Biochemist: The target is an HTH lysR-type domain-containing protein from Pedobacter quisquiliarum, possibly just one domain of it: MPPIKSITLNIHQLEHIIALDRFKNLSKAAEYCYVAEATLNTTIKKLEVQLGIVLFTRVQKHVYTTDAGAEIIVEAKKIVEQSEVLVATAKKIKSNLTAQAKVLADQTLV

The starting design is a nanobody: QVQLVESGGGLVQAGGSLRLSCAASGFSDSIDGMGWYRQAPGKEREFVAAIRLLSGSTYYADSVKGRFTISRDNAKNTVYLQMNSLKPEDTAVYYCAVRAFPPGSETDFELYWGQGTQVTVSS

Predicted structure:
Amino acid sequence: MPPIKSITLNIHQLEHIIALDRFKNLSKAAEYCYVAEATLNTTIKKLEVQLGIVLFTRVQKHVYTTDAGAEIIVEAKKIVEQSEVLVATAKKIKSNLTAQAKVLADQTLV
Amino acid sequence: QVQLVESGGGLVQAGGSLRLSCAASGFSDSIDGMGWYRQAPGKEREFVAAIRLLSGSTYYADSVKGRFTISRDNAKNTVYLQMNSLKPEDTAVYYCAVRAFPPGSETDFELYWGQGTQVTVSS
């Protein structure tokens, strides 16, 4: 049996492939993501190796999203959106816990 | 007319703090993000920090993570950079940058730059 392979995904990797698909231009995608172009390339190449899938090809200076890349990017967009929902939910819960702690502290301080 | 007004630069000892601010005005386009870049003598301009205005997501260069904090006044197009634990290598001209999309464009953005404010960190 082949070993079960663990894939560790980074939200920034997903944001980078979404941006490259959106702008179809490495320089513009890198600028949008606030990273150097070399960093964007490295991040994307690492993700392609991890997934075992080629997401983008270059012909001359043009970037093309592969058919497989397009399918992965649909899922990447859902993950990024859900990560934002998760963070918003955590902030709301933390705010409620802080308010509860303050109420308890005020009740115990006489 | 598009204007970016930076303030808060100056001379500070290592380990000290400064707070930069940048106010943006005159934009008819949708501002997507605001942030800070810096340029030390003889070096290329480098990214420092940014905030996306709709989501509130923040981004930092590795060299400033944990020391610098970007924040925004949501009622105004003003961003702040709190710089703590300053080091001599933080010495640079700090530029405010605004990213805006023309109406109807999803892929065509422009970067607008302030005039820069000098930050000098002495040892």

How does it sit?

Structural biologist: All the structures and binding effects here are computed predictions rather than measurements. Numbering runs sequentially along each chain, without an antibody scheme.

The nanobody covers a mostly helical surface. Its framework F47 and CDR2 residues A50 and Y59 gather around the target's loop residue Y34. Binder R52 hydrogen-bonds to target Y32, and R99 in CDR3 reaches target E31, Y32 and Y34. Further along CDR3, F101 and F109 rest against target F23 and Y32, and D108 forms a salt bridge with target K28.

Biochemist: Call the best design so far the template. What does T107→I in its CDR3 do?

Structural biologist: The swap is predicted to be tolerated, with no gain, so the template stays. Isoleucine lies against target F23 as threonine does. A backbone hydrogen bond to target K28 disappears, apparently at little cost.

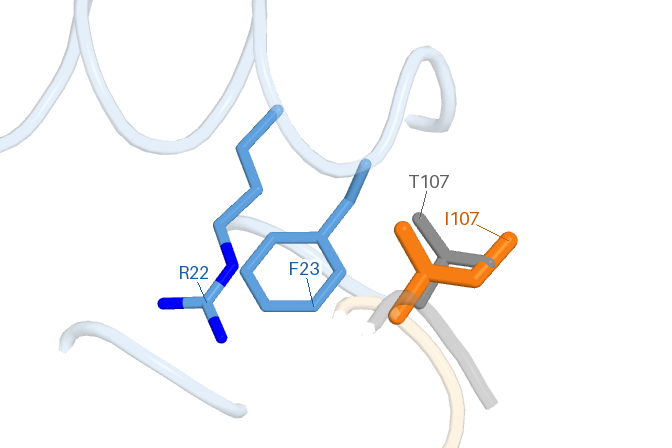
T107→I beside target R22 and F23, with the old side chain gray, the new one orange and target residues blue. Dashes in these pictures mark polar contacts in a single prediction; only those that persist from model to model count as bonds in the text.

Biochemist: And Y59→F in CDR2?

Structural biologist: Predicted binding is about the same, and tyrosine stays. Either ring meets target Y34, suggesting that the hydroxyl adds little in this template. Elsewhere, binder D108 loses its salt bridge to target K28.

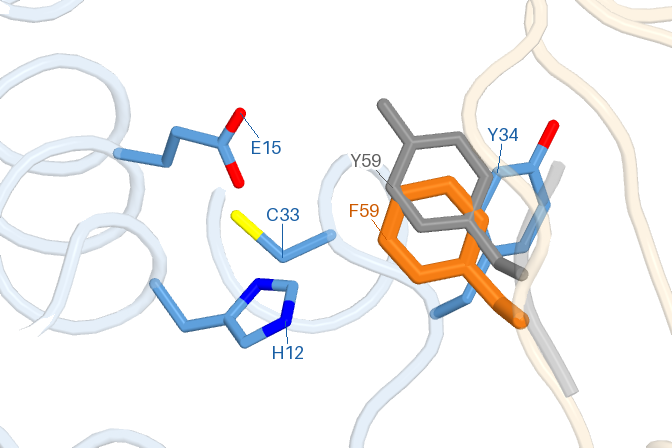
Y59→F with target H12, E15, C33 and Y34.

Biochemist: What about R52→Q/R99→K, in CDR2 and CDR3?

Structural biologist: This mutant is predicted to bind more weakly. Both arginines normally lie against target Y32 and supply hydrogen bonds, which the shorter replacements may not reproduce. The mutant cannot be placed reliably, and neither swap can be blamed alone.

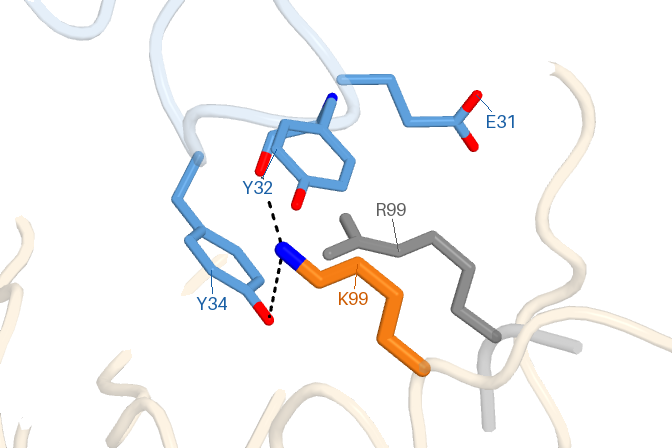
R99→K with target E31, Y32 and Y34.

Biochemist: How does F109→N in CDR3 fare?

Structural biologist: Predicted affinity decreases sharply. The phenylalanine spans target F23, K28, E31 and Y32. A small polar amide probably cannot cover those rings and side-chain stems, though the mutant's own contacts are uncertain.

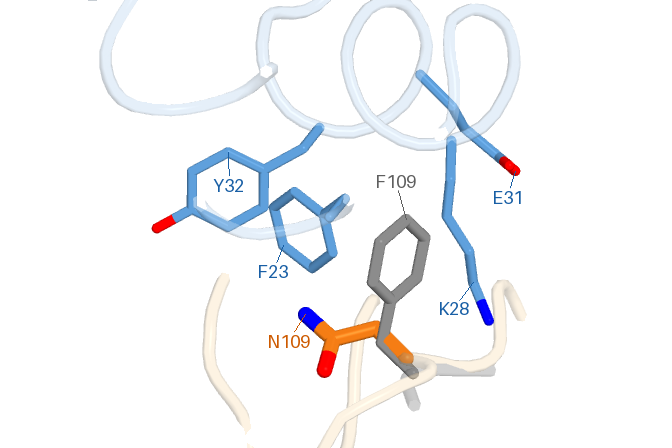
F109→N, laid onto the earlier design's pose, with target F23, K28, E31 and Y32.

Biochemist: What of D29→E/E106→D, in CDR1 and CDR3?

Structural biologist: Predicted binding is essentially unchanged, and so is the template. Neither acid at binder position 29 has a lasting target contact. D106 keeps the backbone hydrogen bond to target R22 and adds a salt bridge to it, while binder D108 loses its bridge to target K28. Those changes may cancel.

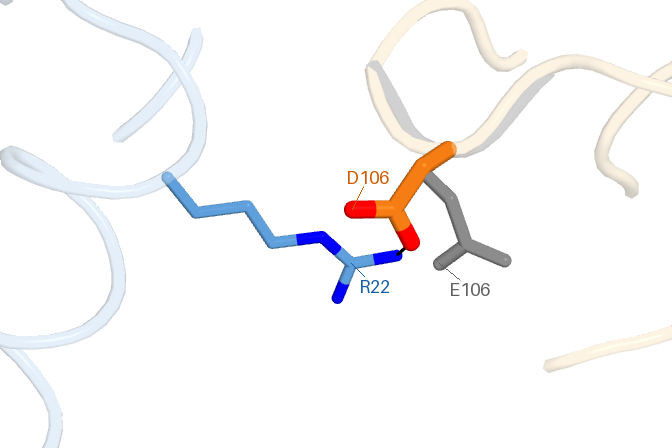
E106→D beside target R22.

Biochemist: And A50→L/D108→P, in CDR2 and CDR3?

Structural biologist: The pair is predicted to be severely damaging, and no dependable pose emerges. Leucine may crowd target Y34 where alanine fits, while proline removes the charge that pairs with target K28 and restricts the backbone. Either could be responsible.

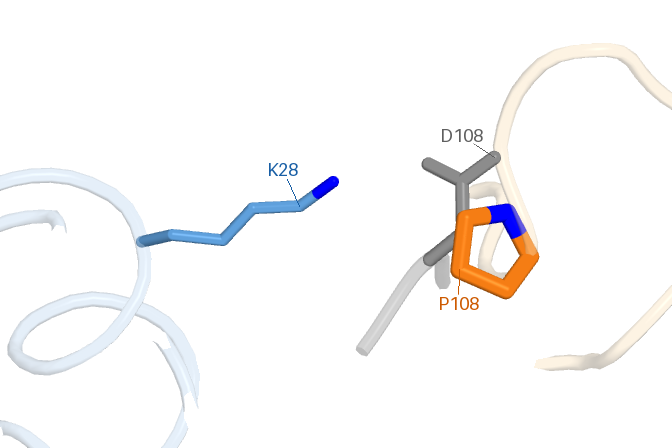
D108→P, laid onto the earlier design's pose, beside target K28.

Biochemist: What about A50→Y/D108→S at the same positions?

Structural biologist: Predicted binding is far weaker, again with uncertain placement. Serine avoids proline's constraint, but this mutant still combines bulk beside target Y34 with loss of the acid facing target K28, so the causes remain entangled.

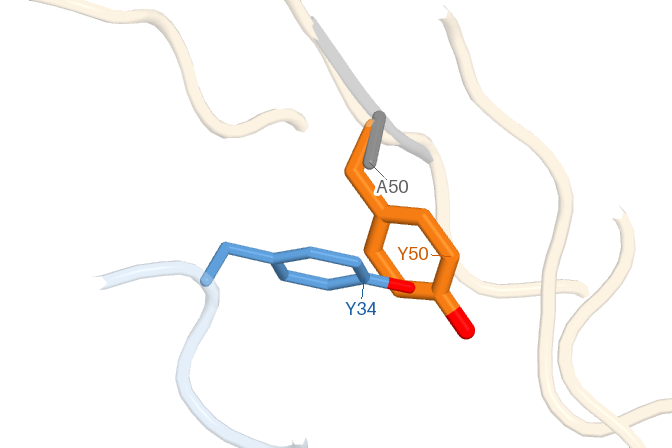
A50→Y, laid onto the earlier design's pose, beside target Y34.

Biochemist: What does S57→R in CDR2 do?

Structural biologist: It is predicted to boost binding, and this mutant becomes the template. Serine has no consistent contact, whereas arginine lies against target E15 and forms a salt bridge with it. Its length and positive charge seem to bring that helical acid within reach.

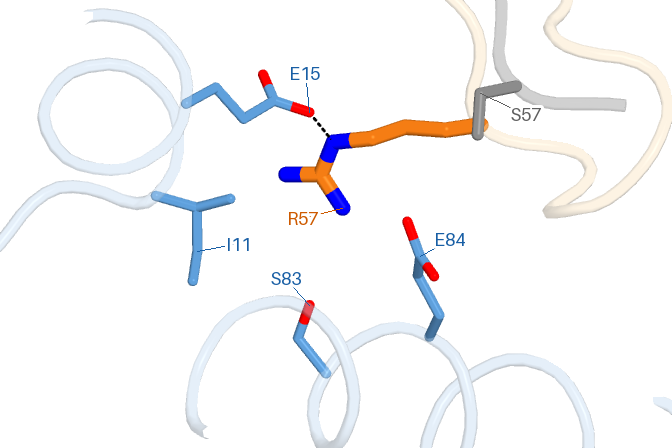
S57→R with target I11, E15, S83 and E84.

Biochemist: And T107→W in CDR3?

Structural biologist: Predicted affinity decreases. Threonine sits against target F23, but tryptophan only grazes target R22 and F23. Since isoleucine is tolerated, the site may accommodate a compact branched side chain more readily than a broad ring.

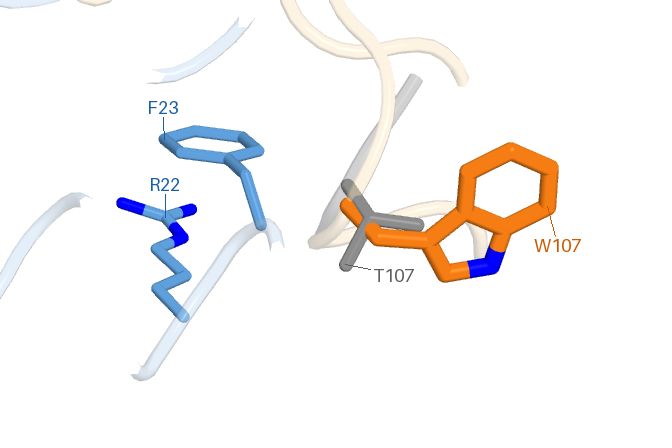
T107→W beside target R22 and F23.

Biochemist: How about A50→I by itself?

Structural biologist: It is predicted to diminish binding greatly. Alanine's fit against target Y34 gives way to an unreliable pose, this time with binder D108 unchanged. All three mutants with a larger residue here fare badly, which suggests there is very little room.

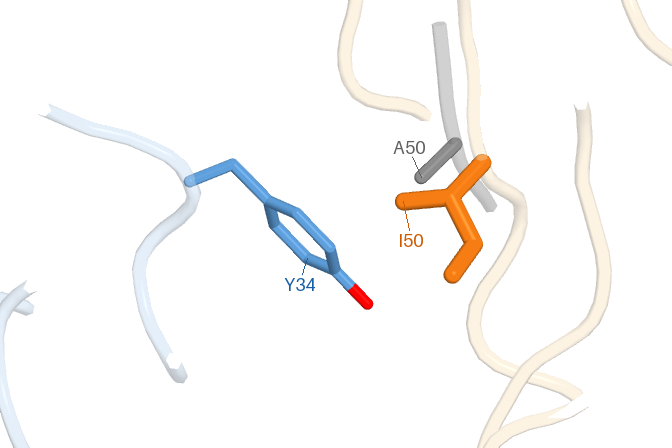
A50→I beside target Y34.

Biochemist: What happens with R57→A/Y59→R in CDR2?

Structural biologist: Predicted binding is weaker. Alanine gives up the salt bridge to target E15. In this template, binder Y59 hydrogen-bonds to that same acid and touches target Y34; its replacement instead meets target H12 and the backbone of target C33.

Binder D32 and R52 also lose contacts with target Y32, as does T107 with target F23, although binder L111 settles against target E31. The new contacts apparently fail to repay the losses, but each swap's share is unknown.

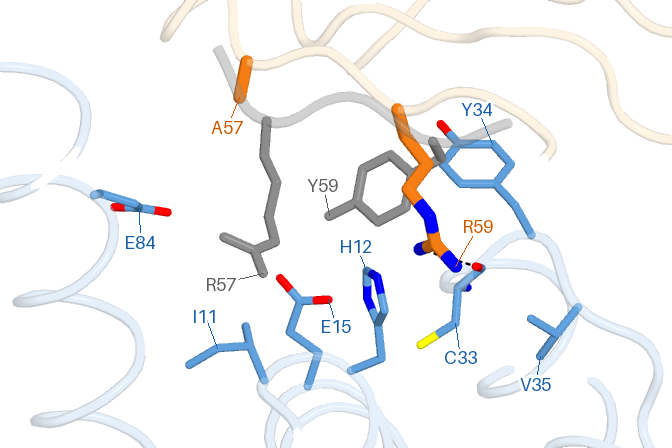
R57→A/Y59→R with target I11, H12, E15, C33, Y34, V35 and E84.

Biochemist: And R99→Y/E106→Y in CDR3?

Structural biologist: The pair is predicted to be tolerated, without displacing the template. Y99 still lies against target Y32 and Y34, but retains only the hydrogen bond to the target's E31 backbone. Y106 keeps the backbone bond to target R22 and adds packing there. Binder R52 gains contacts with target Y34, while binder R57 and T107 lose some packing. Position 99 therefore seems not to require arginine.

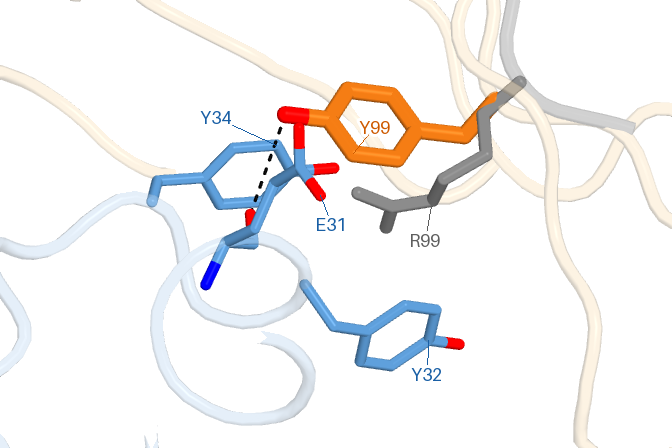
R99→Y with target E31, Y32 and Y34.

Biochemist: What about G33→S/L111→R, in CDR1 and CDR3?

Structural biologist: This mutant is predicted to bind more tightly, and both swaps join the template. Serine offers target Y34 a hydrogen bond where glycine has no stable contact. Arginine forms a salt bridge with target E31, which leucine merely brushes. Binder T107 also regains its backbone bond to target K28. Both new side chains suit their polar partners, so either or both may contribute.

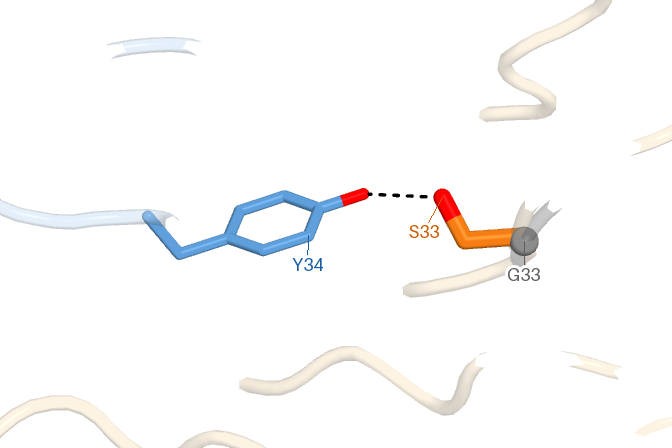
G33→S beside target Y34.

Biochemist: What does E106→D do alone?

Structural biologist: Predicted affinity hardly moves, so glutamate stays. The backbone bond to target R22 persists, and aspartate adds a salt bridge to it. The contacts don't explain why that brings no benefit.

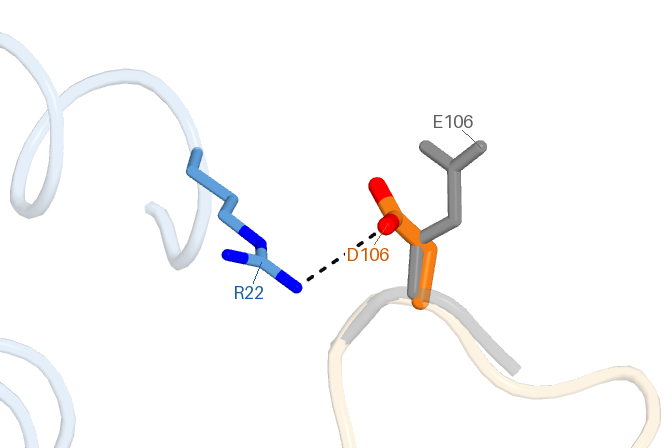
E106→D with target R22.

Biochemist: And D32→N in CDR1?

Structural biologist: It is predicted to be damaging. Like aspartate, asparagine touches and hydrogen-bonds to target Y32. However, binder R52 and R99 each lose a hydrogen bond to that tyrosine, and R99 shifts its packing from there to target E31. Perhaps the negative charge helps position the two arginines.

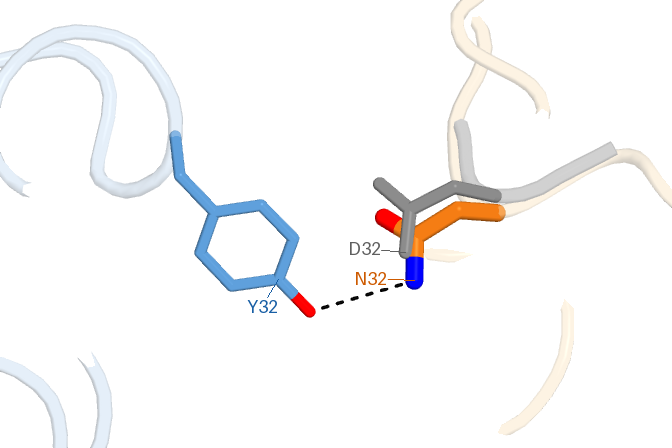
Binder D32→N beside target Y32.

Biochemist: How does R52→S/S55→R in CDR2 fare?

Structural biologist: Predicted affinity decreases. R55 retains serine's contact with target E84 and adds a salt bridge. But S52 loses arginine's packing and hydrogen bonds with target Y32, and binder D32 loses its bond there too. That network plausibly matters more than the added charge pair, though the swaps are not separated.

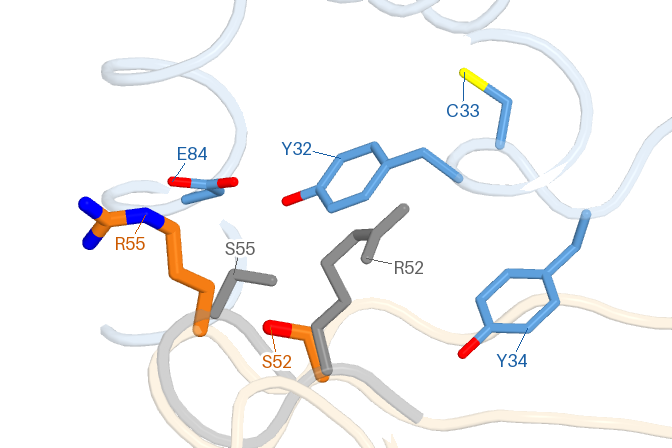
R52→S/S55→R with target Y32, C33, Y34 and E84.

Biochemist: What about Y59→G?

Structural biologist: The mutant is predicted to bind far more weakly. Glycine loses both the hydrogen bond to target E15 and the packing against target Y34, and binder F109 slips off target K28. Given the earlier tolerance of phenylalanine, the missing ring is a likely cause, perhaps alongside a looser backbone.

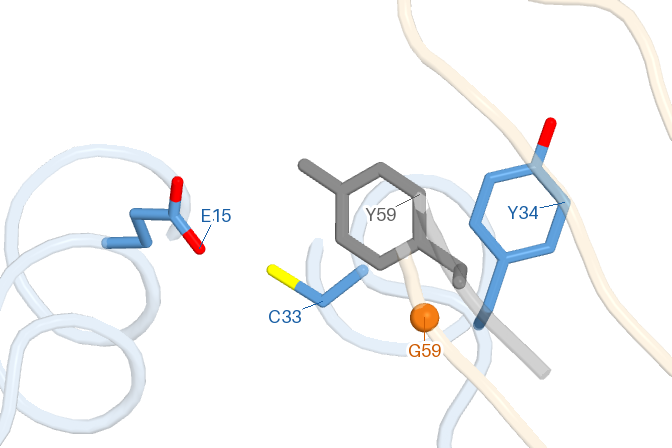
Y59→G with target E15, C33 and Y34.

Biochemist: And R99→I/E106→D in CDR3?

Structural biologist: The pair is predicted to be advantageous and enters the template. Isoleucine keeps the packing against target Y32 and Y34 without arginine's hydrogen bonds, and D106 keeps the backbone bond to target R22. Target K28 gains a backbone bond from binder F109 but loses its links to binder T107 and D108. Binder R52 also drops a hydrogen bond to target Y32.

Because E106→D alone is neutral on the same template, the gain points to R99→I, at least in this pairing. A compact hydrophobic side chain may suit the two tyrosine rings.

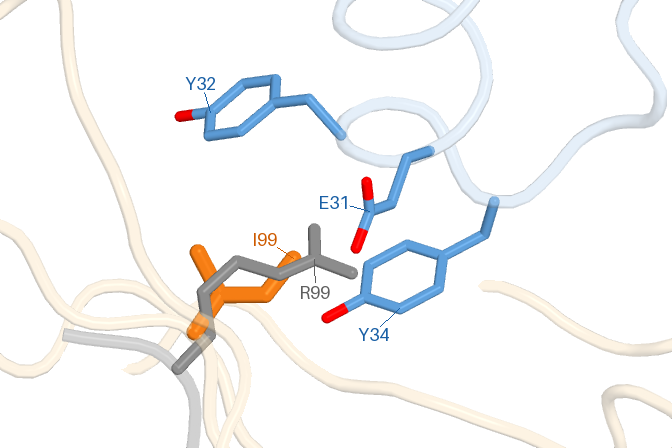
R99→I with target E31, Y32 and Y34.

Biochemist: What does L54→K in CDR2 do?

Structural biologist: Predicted binding stays level, and leucine remains. Neither side chain holds a contact with the target, so the new charge presumably finds no partner.

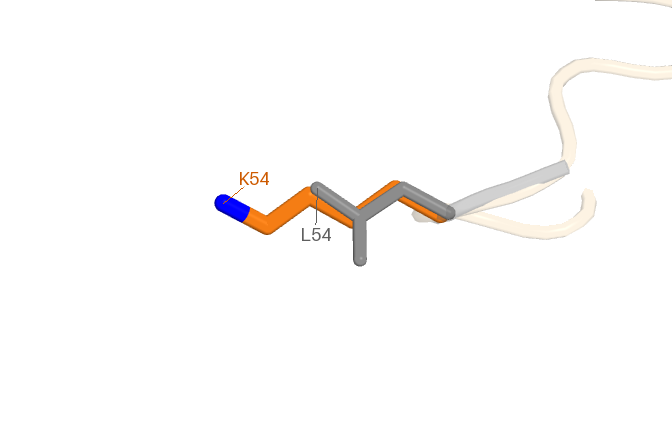
L54→K, with no target residue close enough to be drawn.

Biochemist: Which design comes out best overall?

Structural biologist: The one carrying G33→S/S57→R/R99→I/E106→D/L111→R. Its predicted binding is far stronger than the starting design's, and its interface is modelled with confidence. Its sequence is: QVQLVESGGGLVQAGGSLRLSCAASGFSDSIDSMGWYRQAPGKEREFVAAIRLLSGRTYYADSVKGRFTISRDNAKNTVYLQMNSLKPEDTAVYYCAVIAFPPGSDTDFERYWGQGTQVTVSS

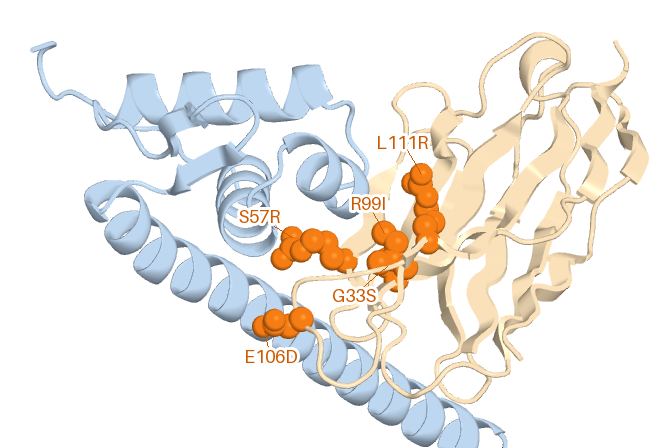
The whole final complex, with the target pale blue, the binder pale orange and side chains that differ from the start as orange spheres.

Biochemist: So what does this target want from a binder?

Structural biologist: The predictions favor close packing around target Y32 and Y34, from aromatic rings at binder positions 59 and 109, a small alanine at 50 and a hydrophobic isoleucine at 99. Binder F47 and F101 complete that surface, although no mutant probes them.

Around this core, they favor matched polar partners: binder D32 and R52 at target Y32, and binder R57 at target E15. Binder S33 and R111, facing target Y34 and E31 respectively, are favored as a pair.

They argue against bulk at binder position 50, tryptophan at 107, removing the rings at 59 or 109, and neutralizing D32. An extra salt bridge is no guarantee of stronger predicted binding, especially in a mutant that gives up the packing around target Y32.